Binder mutations at the interface with a bacterial HEPN domain-containing protein

Target, a HEPN domain-containing protein: MKPPEQVKREFTRQWIQKAENDLNAAAALLNAREPFPDIAAFHAQQTAEKFLKAFLVWHQVEYPKTHDIGELLNLVAKVDKPLADSLREATVLTDYSVDVRYPGDLSELTLENARKAVKSARKVRETILHQIPVDLQ

Starting binder: SREEILKEADELEEVVNEIRASGVDDPSSSEVKFIKGEIKALYSEVLHKRYGLSLEEVKEIANVDDDDHDIILITALNAIRFVKSQ

Predicted structure:
Amino acid sequence: MKPPEQVKREFTRQWIQKAENDLNAAAALLNAREPFPDIAAFHAQQTAEKFLKAFLVWHQVEYPKTHDIGELLNLVAKVDKPLADSLREATVLTDYSVDVRYPGDLSELTLENARKAVKSARKVRETILHQIPVDLQ
Amino acid sequence: SREEILKEADELEEVVNEIRASGVDDPSSSEVKFIKGEIKALYSEVLHKRYGLSLEEVKEIANVDDDDHDIILITALNAIRFVKSQ
Repeated sequence: MKPPEQVKREFTRQWIQKAENDLNAAAALLNAREPFPDIAAFHAQQTAEKFLKAFLVWHQVEYPKTHDIGELLNLVAKVDKPLADSLREATVLTDYSVDVRYPGDLSELTLENARKAVKSARKVRETILHQIPVDLQ
Repeated sequence: SREEILKEADELEEVVNEIRASGVDDPSSSEVKFIKGEIKALYSEVLHKRYGLSLEEVKEIANVDDDDHDIILITALNAIRFVKSQ
């Protein structure tokens, strides 16, 4: 059963705010005096995940508990395939999810890789926000 | 002191690993509440006091308002890594 219109709008807004917080966290971690690329990339993945969930809530599409960006994009494609196709490169962000990069893994994630991850997350942000009413942003 | 912070990080790591081993997903448990408090304390000590990030930036990085069990655990382990890398 889909939530009432007011609940849908509120959850969409909440997902957007949470996603913006993750993007701000990623930027802060990249700009720290000693940058933290792997943690910034984790927040970039969270940014993309939460913006995609905002889109799905806005269109009242149920989704499982998942951190897989590709899985979320497959659900987006059921609503708007060209939109999902335009974001398909963001699927690589799944590599930075909690399901893949567990604690104690001191990988050699470079600052360049983290900046690319954040750039990809910003593309997801801009693309999704264009599809959602401005008053929810 | 650094030694006190490292001891707290070791204690946090033990709790996190016990929860991971158990597989229990209960974001309202007393153990999760303890973890969230320790995340805030460790990130404030390192990121705010040592690296000069604003308290607002630290709050965003700490992300303790997330109810996702996996996110809470990974955020705690990131905090532990920060402390131990100093």

All structures and changes in binding described here are computed predictions rather than measurements.

1. The first mutant carries p.Asp70Glu in helix 4 of the binder. Asp70 rests against target Val98 and lies near the like-charged target Asp99. Predicted binding is essentially unchanged, and the starting binder remains the parent sequence. Glu70 has the same neighbours, although elsewhere binder Leu53 meets target Ala32 and binder Asp65 gains a backbone hydrogen bond with target Lys18. Lengthening the acid presumably leaves any repulsion in place.

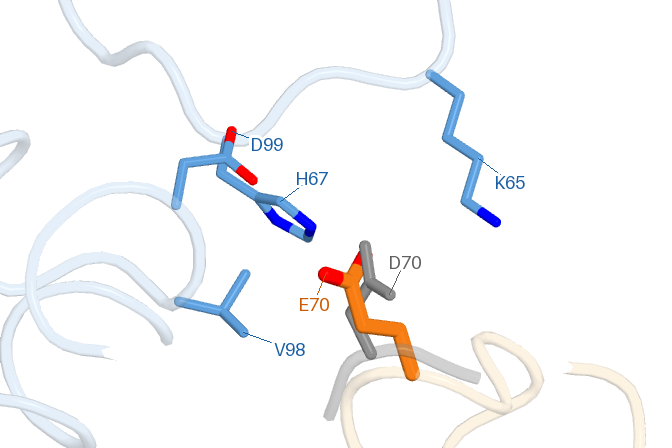
The p.Asp70Glu site, with the old side chain in gray, the new one in orange, and target Lys65, His67, Val98 and Asp99 in blue. Dashes in these pictures mark polar contacts in a single prediction; some don't hold up in repeat predictions, and the text doesn't count them.

2. Next come p.Asp65Ile and p.Asp68Gln, in the loop before helix 4. Asp65 grazes target Lys18, while Asp68 hydrogen-bonds to target His67. The pair is predicted to weaken binding greatly and is discarded. The mutant cannot be placed reliably on the target, so its contacts are unknown. The loop may depend on one or both of these short acids.

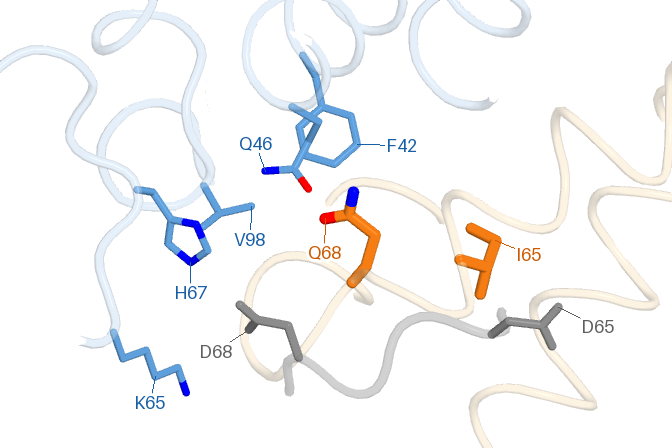
Mutations p.Asp68Gln and p.Asp65Ile laid onto the parent's pose, with target Phe42, Gln46, Lys65, His67 and Val98.

3. This mutant combines p.Arg50Trp in helix 2, p.Glu60Tyr in helix 3 and p.Asp68Leu in the loop. Arg50 has no consistent partner, Glu60 lies against target Asn21, and Asp68 bonds to target His67. It is predicted to bind far worse, and the parent sequence stands. No dependable binding arrangement emerges. Leucine cannot supply the side-chain hydrogen bond of Asp68, but either new aromatic ring could also contribute.

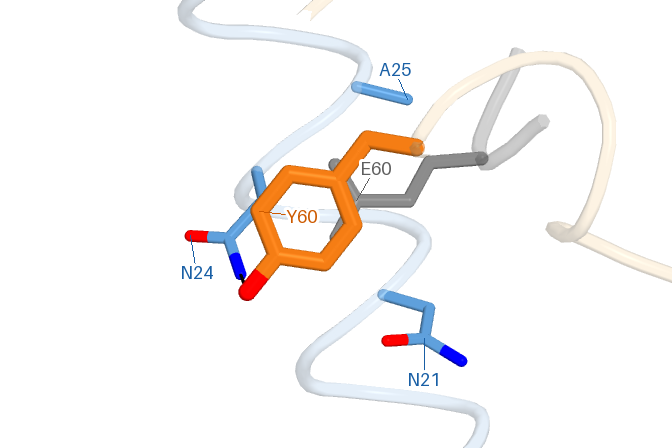
The p.Glu60Tyr site beside target Asn21, Asn24 and Ala25.

4. Here p.Glu60Arg and p.Ile61Met in helix 3 accompany p.Asn78Tyr in helix 4. The original residues touch target Asn21, Ala25 and Ile39, respectively. Together the mutations are predicted to weaken binding, and none is kept. The binder's placement is uncertain. Each replacement is longer than the original, so crowding is possible, but there are no reliable contacts to confirm it.

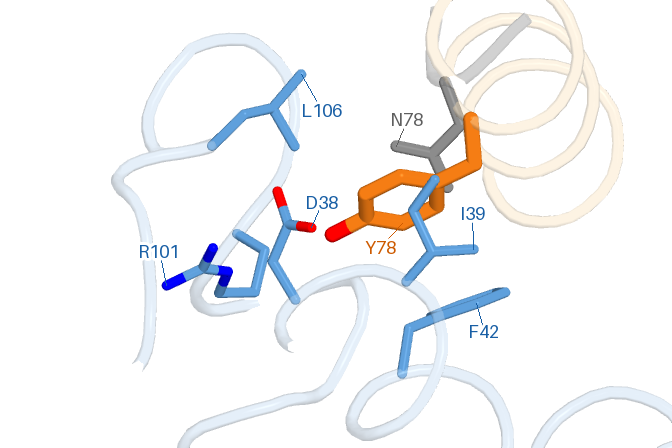
A view of p.Asn78Tyr with target Asp38, Ile39, Phe42, Arg101 and Leu106.

5. The mutation p.Leu53Phe falls in the loop between helices 2 and 3, where leucine only brushes target Ala28. This mutant is predicted to bind better and becomes the parent sequence. Phe53 lies across target Ala28, Leu29 and Ala32, and binder Asp70 gains a hydrogen bond to target His67. The broad ring probably covers a nonpolar patch that leucine hardly reaches, with the small alanines leaving it room.

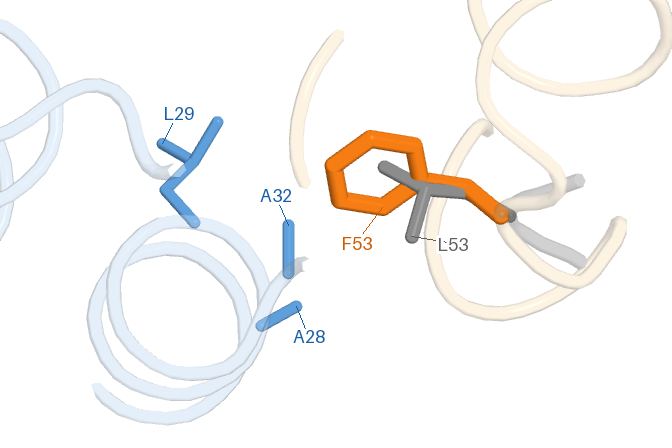
The p.Leu53Phe site with target Ala28, Leu29 and Ala32.

6. Now p.Glu60Lys in helix 3 is paired with p.Arg81Asn in helix 4. In this parent, Glu60 touches and hydrogen-bonds to target Asn24, and Arg81 forms a salt bridge with target Asp38. The combination is predicted to strengthen binding, and both mutations carry forward. Lys60 only skims target Asn21, Asn24, Ala25 and His43, as Asn81 does target Pro103 and Gly104. However, binder Leu47 and Phe53 now reach target Phe36, and binder Ile61 gains a backbone hydrogen bond with target His43. Binder Ile71, Asn78 and Phe82 lose contact with target Phe42, Ile39 and Leu29, respectively. The benefit may come from this wider resettling.

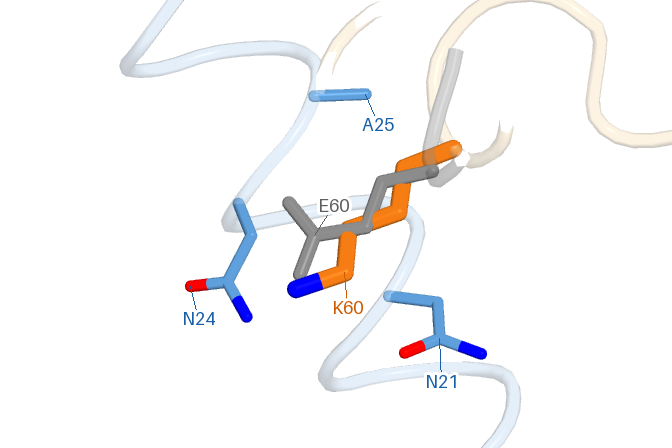
Mutation p.Glu60Lys near target Asn21, Asn24 and Ala25.

7. The mutations p.Asp68Tyr and p.Asp70Ser remove acids around the start of helix 4. Asp68 now lightly touches target Lys65 and His67, and Asp70 sits near target Asp99. The mutant is predicted to bind much worse and is set aside. Tyr68 leans on target Lys65 and Ser70 grazes target His67, but the binder shifts: its Arg20 loses a hydrogen bond to target Tyr102, and its Ile74 leaves target Phe42. One or both acids may help position the binder despite the nearby like charge.

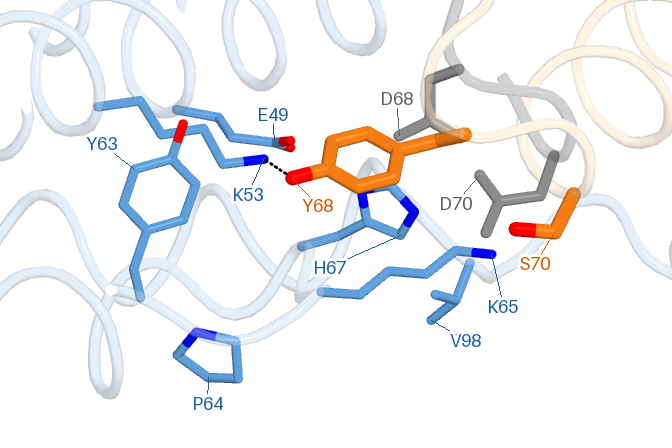
Mutations p.Asp68Tyr and p.Asp70Ser among target residues including Glu49, Lys65, His67 and Val98.

8. This mutant has p.Lys60Leu in helix 3 and p.Asp66Glu in the following loop. Lys60 makes glancing contacts around target Asn21, Asn24, Ala25 and His43, while Asp66 forms a salt bridge with target Lys50. It is predicted to bind better and takes over as the parent sequence. Leu60 settles against target Asn21, Asn24 and Ala25, and Glu66 keeps the bridge. Target Lys18 gains a backbone hydrogen bond with binder Asp65 and a salt bridge with binder Asp67, while binder Arg20 loses its bond to target Tyr102. Closer packing by leucine, a better-placed acidic loop, or both could explain the gain.

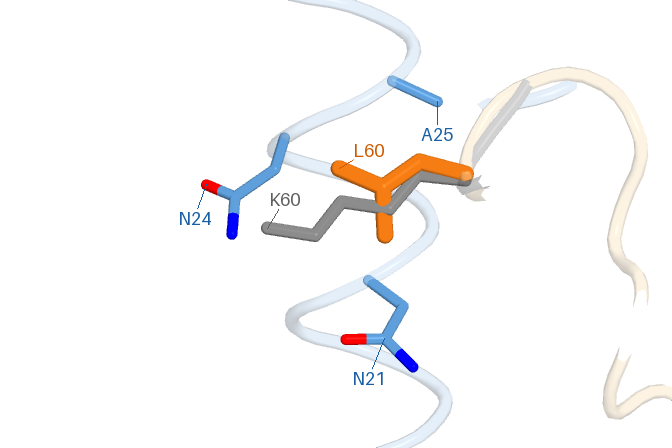
The p.Lys60Leu site with target Asn21, Asn24 and Ala25.

9. Three helix 4 residues shrink through p.Ile71Val, p.Ile74Gly and p.Phe82Leu. Ile71 contacts target Gln46, His67 and Val98; Ile74 contacts target Phe42 and Val98; and Phe82 contacts target Phe36 and Ile39. The set is predicted to strengthen binding, and all three enter the parent sequence. Val71 retains target Gln46 and Val98, Gly74 scarcely reaches target Phe42, and Leu82 keeps the ring's partners. Binder Arg20 now hydrogen-bonds to the backbone of target Arg101, and binder Asp70 to target His67. Less favorably, binder Asp68 nears target Glu49, and binder Asp25 loses a salt bridge with target Lys65. A slimmer helix face may seat more easily, though no single mutation can be credited.

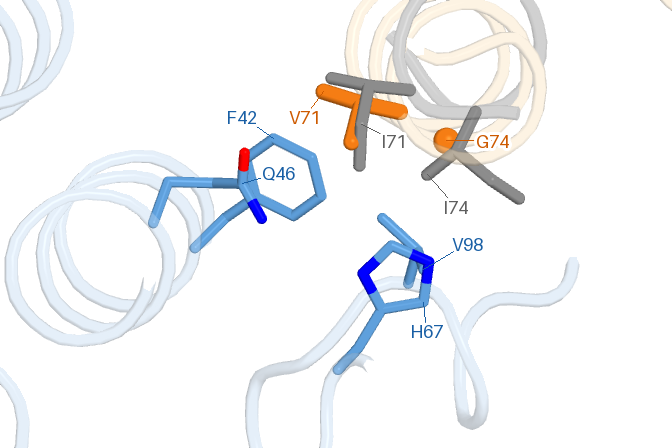
Mutations p.Ile71Val and p.Ile74Gly with target Phe42, Gln46, His67 and Val98.

10. In helix 1, p.Lys7Arg replaces a lysine that has no lasting contact with the target. Modelled binding stays about the same, as does the parent sequence. Arg7 also finds no partner, which probably explains the result, although the bridge from binder Asp25 to target Lys65 reappears.

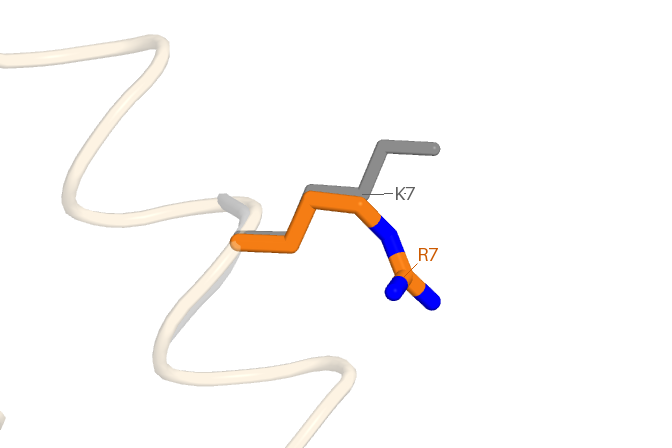
The p.Lys7Arg site, with no target residue near enough to draw.

11. The loop mutation p.Phe53Met comes with p.Ile61Tyr in helix 3. Phe53 covers target Ala28, Leu29, Ala32 and Phe36; Ile61 touches target Ala25 and Leu29 and has a backbone hydrogen bond with target His43. These changes are predicted to weaken binding sharply and are dropped. Met53 holds only target Ala32 and Phe36. Tyr61 keeps isoleucine's contacts and adds target Ala28, which binder Glu57 loses, while binder Tyr43 meets target Ile39. Reduced coverage at position 53, excess bulk at 61, or both may be responsible.

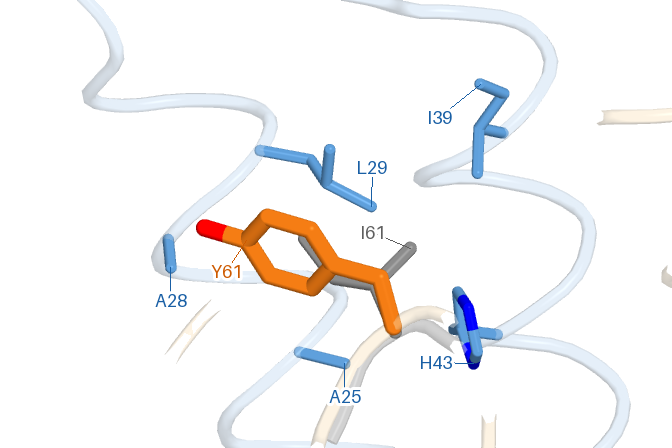
A view of p.Ile61Tyr with target Ala25, Ala28, Leu29, Ile39 and His43.

12. Here p.Phe34Tyr in helix 2 joins p.Asp70Glu. Phe34 has no stable target contact, whereas Asp70 now forms a salt bridge with target Lys65 and both touches and hydrogen-bonds to target His67. Little change in binding is predicted, so neither mutation is kept. Tyr34 stays unengaged. Glu70 loses the bridge and the packing and approaches target Asp99, but preserves the hydrogen bond, which may suffice.

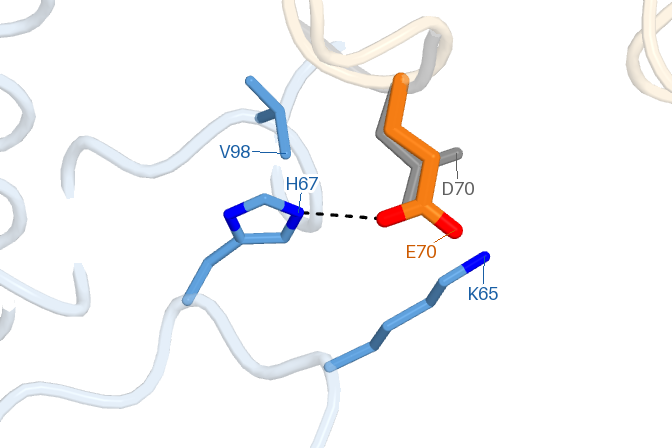
The p.Asp70Glu site beside target Lys65, His67 and Val98.

13. This mutant brings together p.Lys7Arg, the loop mutation p.Val64Glu and p.Asp70Glu. Of the original residues, only Asp70 steadily engages the target, at Lys65 and His67. The mutant is predicted to bind about as well as the parent sequence, which stays. Arg7 and Glu64 find no partners. Glu70 keeps its interactions with target His67, lacks the salt bridge and lies near target Asp99, again suggesting that the bridge is dispensable.

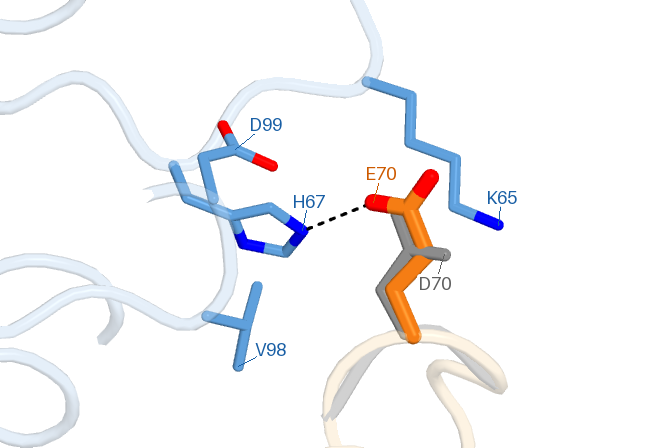
Mutation p.Asp70Glu with target Lys65, His67, Val98 and Asp99.

14. The mutation p.Asp25Glu lengthens an acid in the loop after helix 1, which has no persistent target contact in this parent. Computed binding hardly moves, and the mutation is not adopted. Glu25 is equally unattached, so the extra reach apparently adds nothing.

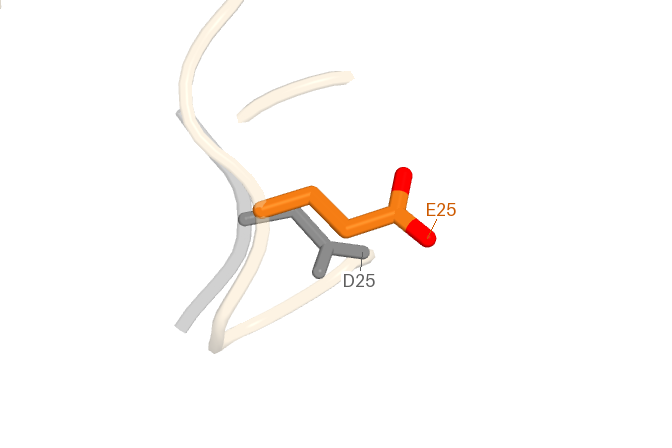
The p.Asp25Glu site, with no target residue within drawing range.

15. Now p.Asp70Glu appears alone in the current parent, replacing the aspartate that engages target Lys65 and His67. The predicted effect on binding is neutral, and Asp70 stays. Glu70 rests against target Lys65, His67 and Val98 and keeps the hydrogen bond. The added packing may offset the missing salt bridge and the closeness of target Asp99, or all these differences may be minor.

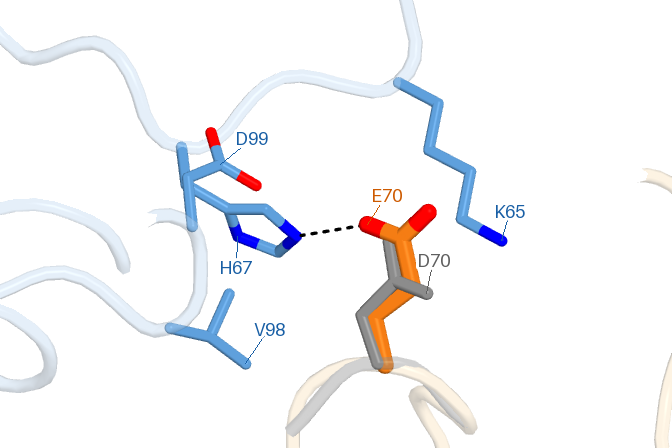
Target Lys65, His67, Val98 and Asp99 around binder mutation p.Asp70Glu.

16. A charge reversal in helix 1, p.Arg20Glu, is combined with p.Asp70Glu. Arg20 hydrogen-bonds to the backbone of target Arg101, and Asp70 engages target Lys65 and His67. Binding is predicted to be similar, leaving the parent sequence in place. Glu20 forms a salt bridge with target Arg101, while Glu70 still bonds to target His67 and sits near target Asp99. Binder Val71 loses target Val98, and binder Asn81 loses a hydrogen bond to the backbone of target Gly104. Gains and losses plausibly cancel.

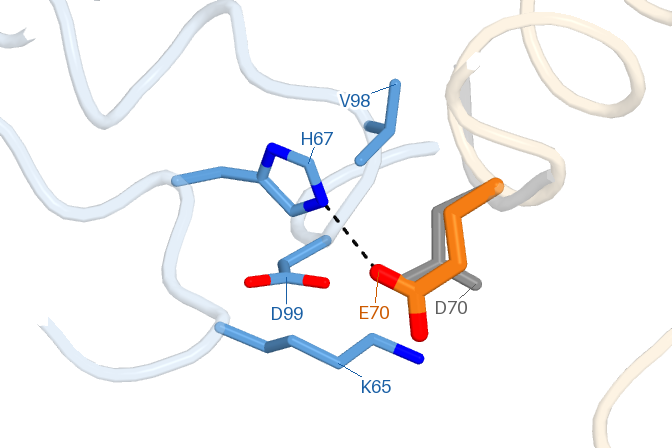
A view of p.Asp70Glu with target Lys65, His67, Val98 and Asp99.

17. In helix 4, p.Thr75Arg and p.Asn78Thr alter residues facing target Phe42, which Thr75 brushes and Asn78 lies against. This mutant is predicted to bind far worse and is not retained. Arg75 touches target Phe42, bridges to target Asp22 and hydrogen-bonds to target His43, but approaches the positive target Lys50. Thr78 contacts target Ile39. Meanwhile binder Arg20 and Ile61 lose their bonds with target Arg101 and His43, and binder Phe53 leaves target Ala28. Attractive local contacts seem to come at the expense of the wider fit.

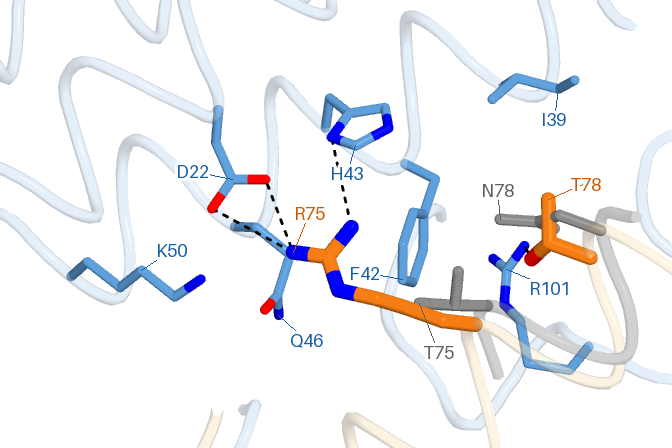
Mutations p.Asn78Thr and p.Thr75Arg among target residues including Asp22, Ile39, Phe42, His43 and Lys50.

18. The mutation p.Ala41Asn replaces a helix 2 alanine with no regular target partner. Predicted binding is much the same, and alanine remains. Asn41 makes no steady contact either, so this position probably contributes little to the interface.

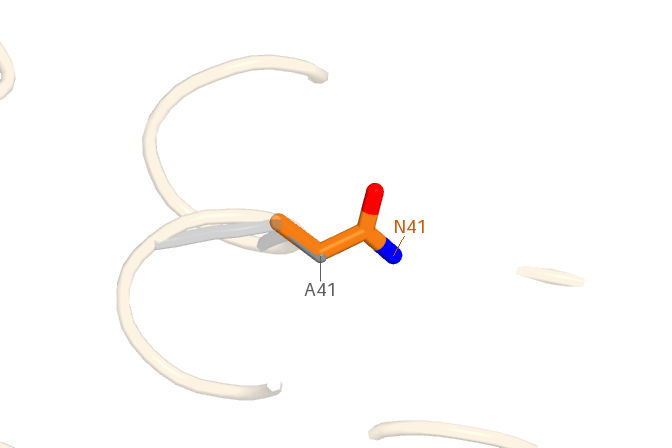
The p.Ala41Asn site, with no target residue close enough to show.

19. On its own, p.Val64Glu adds an acid to the loop after helix 3, where valine has no sustained target contact. No appreciable change in binding is predicted, and the parent sequence is kept. Glu64 stays unengaged. Binder Asp25 regains its bridge to target Lys65, binder Arg20 and Leu77 lose their contacts with target Arg101, and binder Ile61 loses its bond with target His43. These contacts do not readily explain the neutral result.

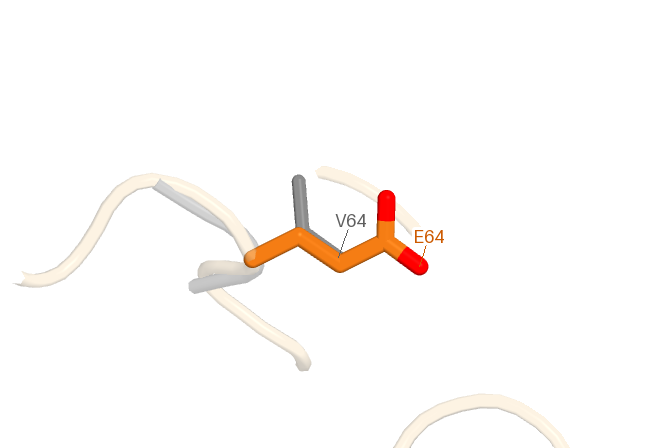
The p.Val64Glu site, with no target residue near enough to appear.

The best design overall is mutant 9, which is predicted to bind far better than the starting binder and has a confidently modelled interface. Relative to the start, it carries p.Leu53Phe, p.Glu60Leu, p.Asp66Glu, p.Ile71Val, p.Ile74Gly, p.Arg81Asn and p.Phe82Leu.

Final binder: SREEILKEADELEEVVNEIRASGVDDPSSSEVKFIKGEIKALYSEVLHKRYGFSLEEVKLIANVDEDDHDVILGTALNAINLVKSQ

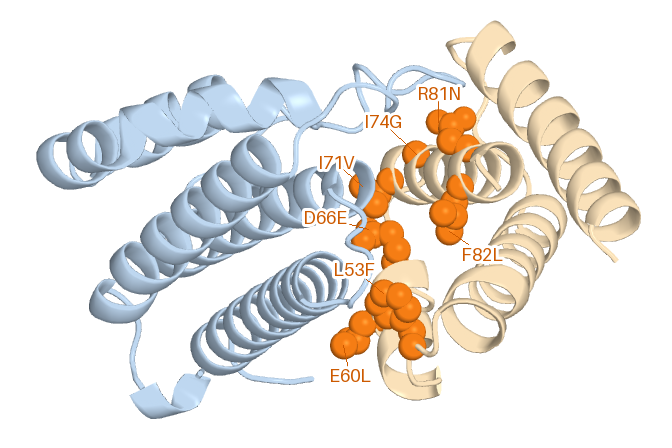
The whole final complex, with the target in pale blue, the binder in pale orange and side chains that differ from the start as orange spheres.

The predictions favor a binder that covers the target's nonpolar surface from Ala25 to Ile39. An aromatic ring at binder position 53 has the clearest support, since phenylalanine improves predicted binding on its own. Nearby, aliphatic binder Leu60 and Ile61 flank target Ala25, binder Glu57 touches target Ala28, and binder Leu47, Tyr51 and Leu82 gather around target Phe36.

Along helix 4, the favored side chains are modest in size: binder Val71 against target Gln46 and Val98, glycine at 74, binder Asn78 against target Phe42, and binder Leu77 and Asn81 against target Pro103. This evidence comes from combined mutations, so it supports the pattern more firmly than any single choice.

The predictions also favor acids in and just after the binder loop leading to helix 4, with Glu66 facing target Lys50, Asp67 facing target Lys18, and either aspartate or glutamate at 70 bonding to target His67. Binder position 20 can engage target Arg101 with either charge, and the substitutions at 7, 25, 34, 41 and 64 offer no predicted gain. The combinations to avoid, on these predictions, are those that replace binder Asp68, enlarge Ile61, give up the Phe53 ring, or put a large side chain at 75 or 78, although none of these liabilities is tested alone.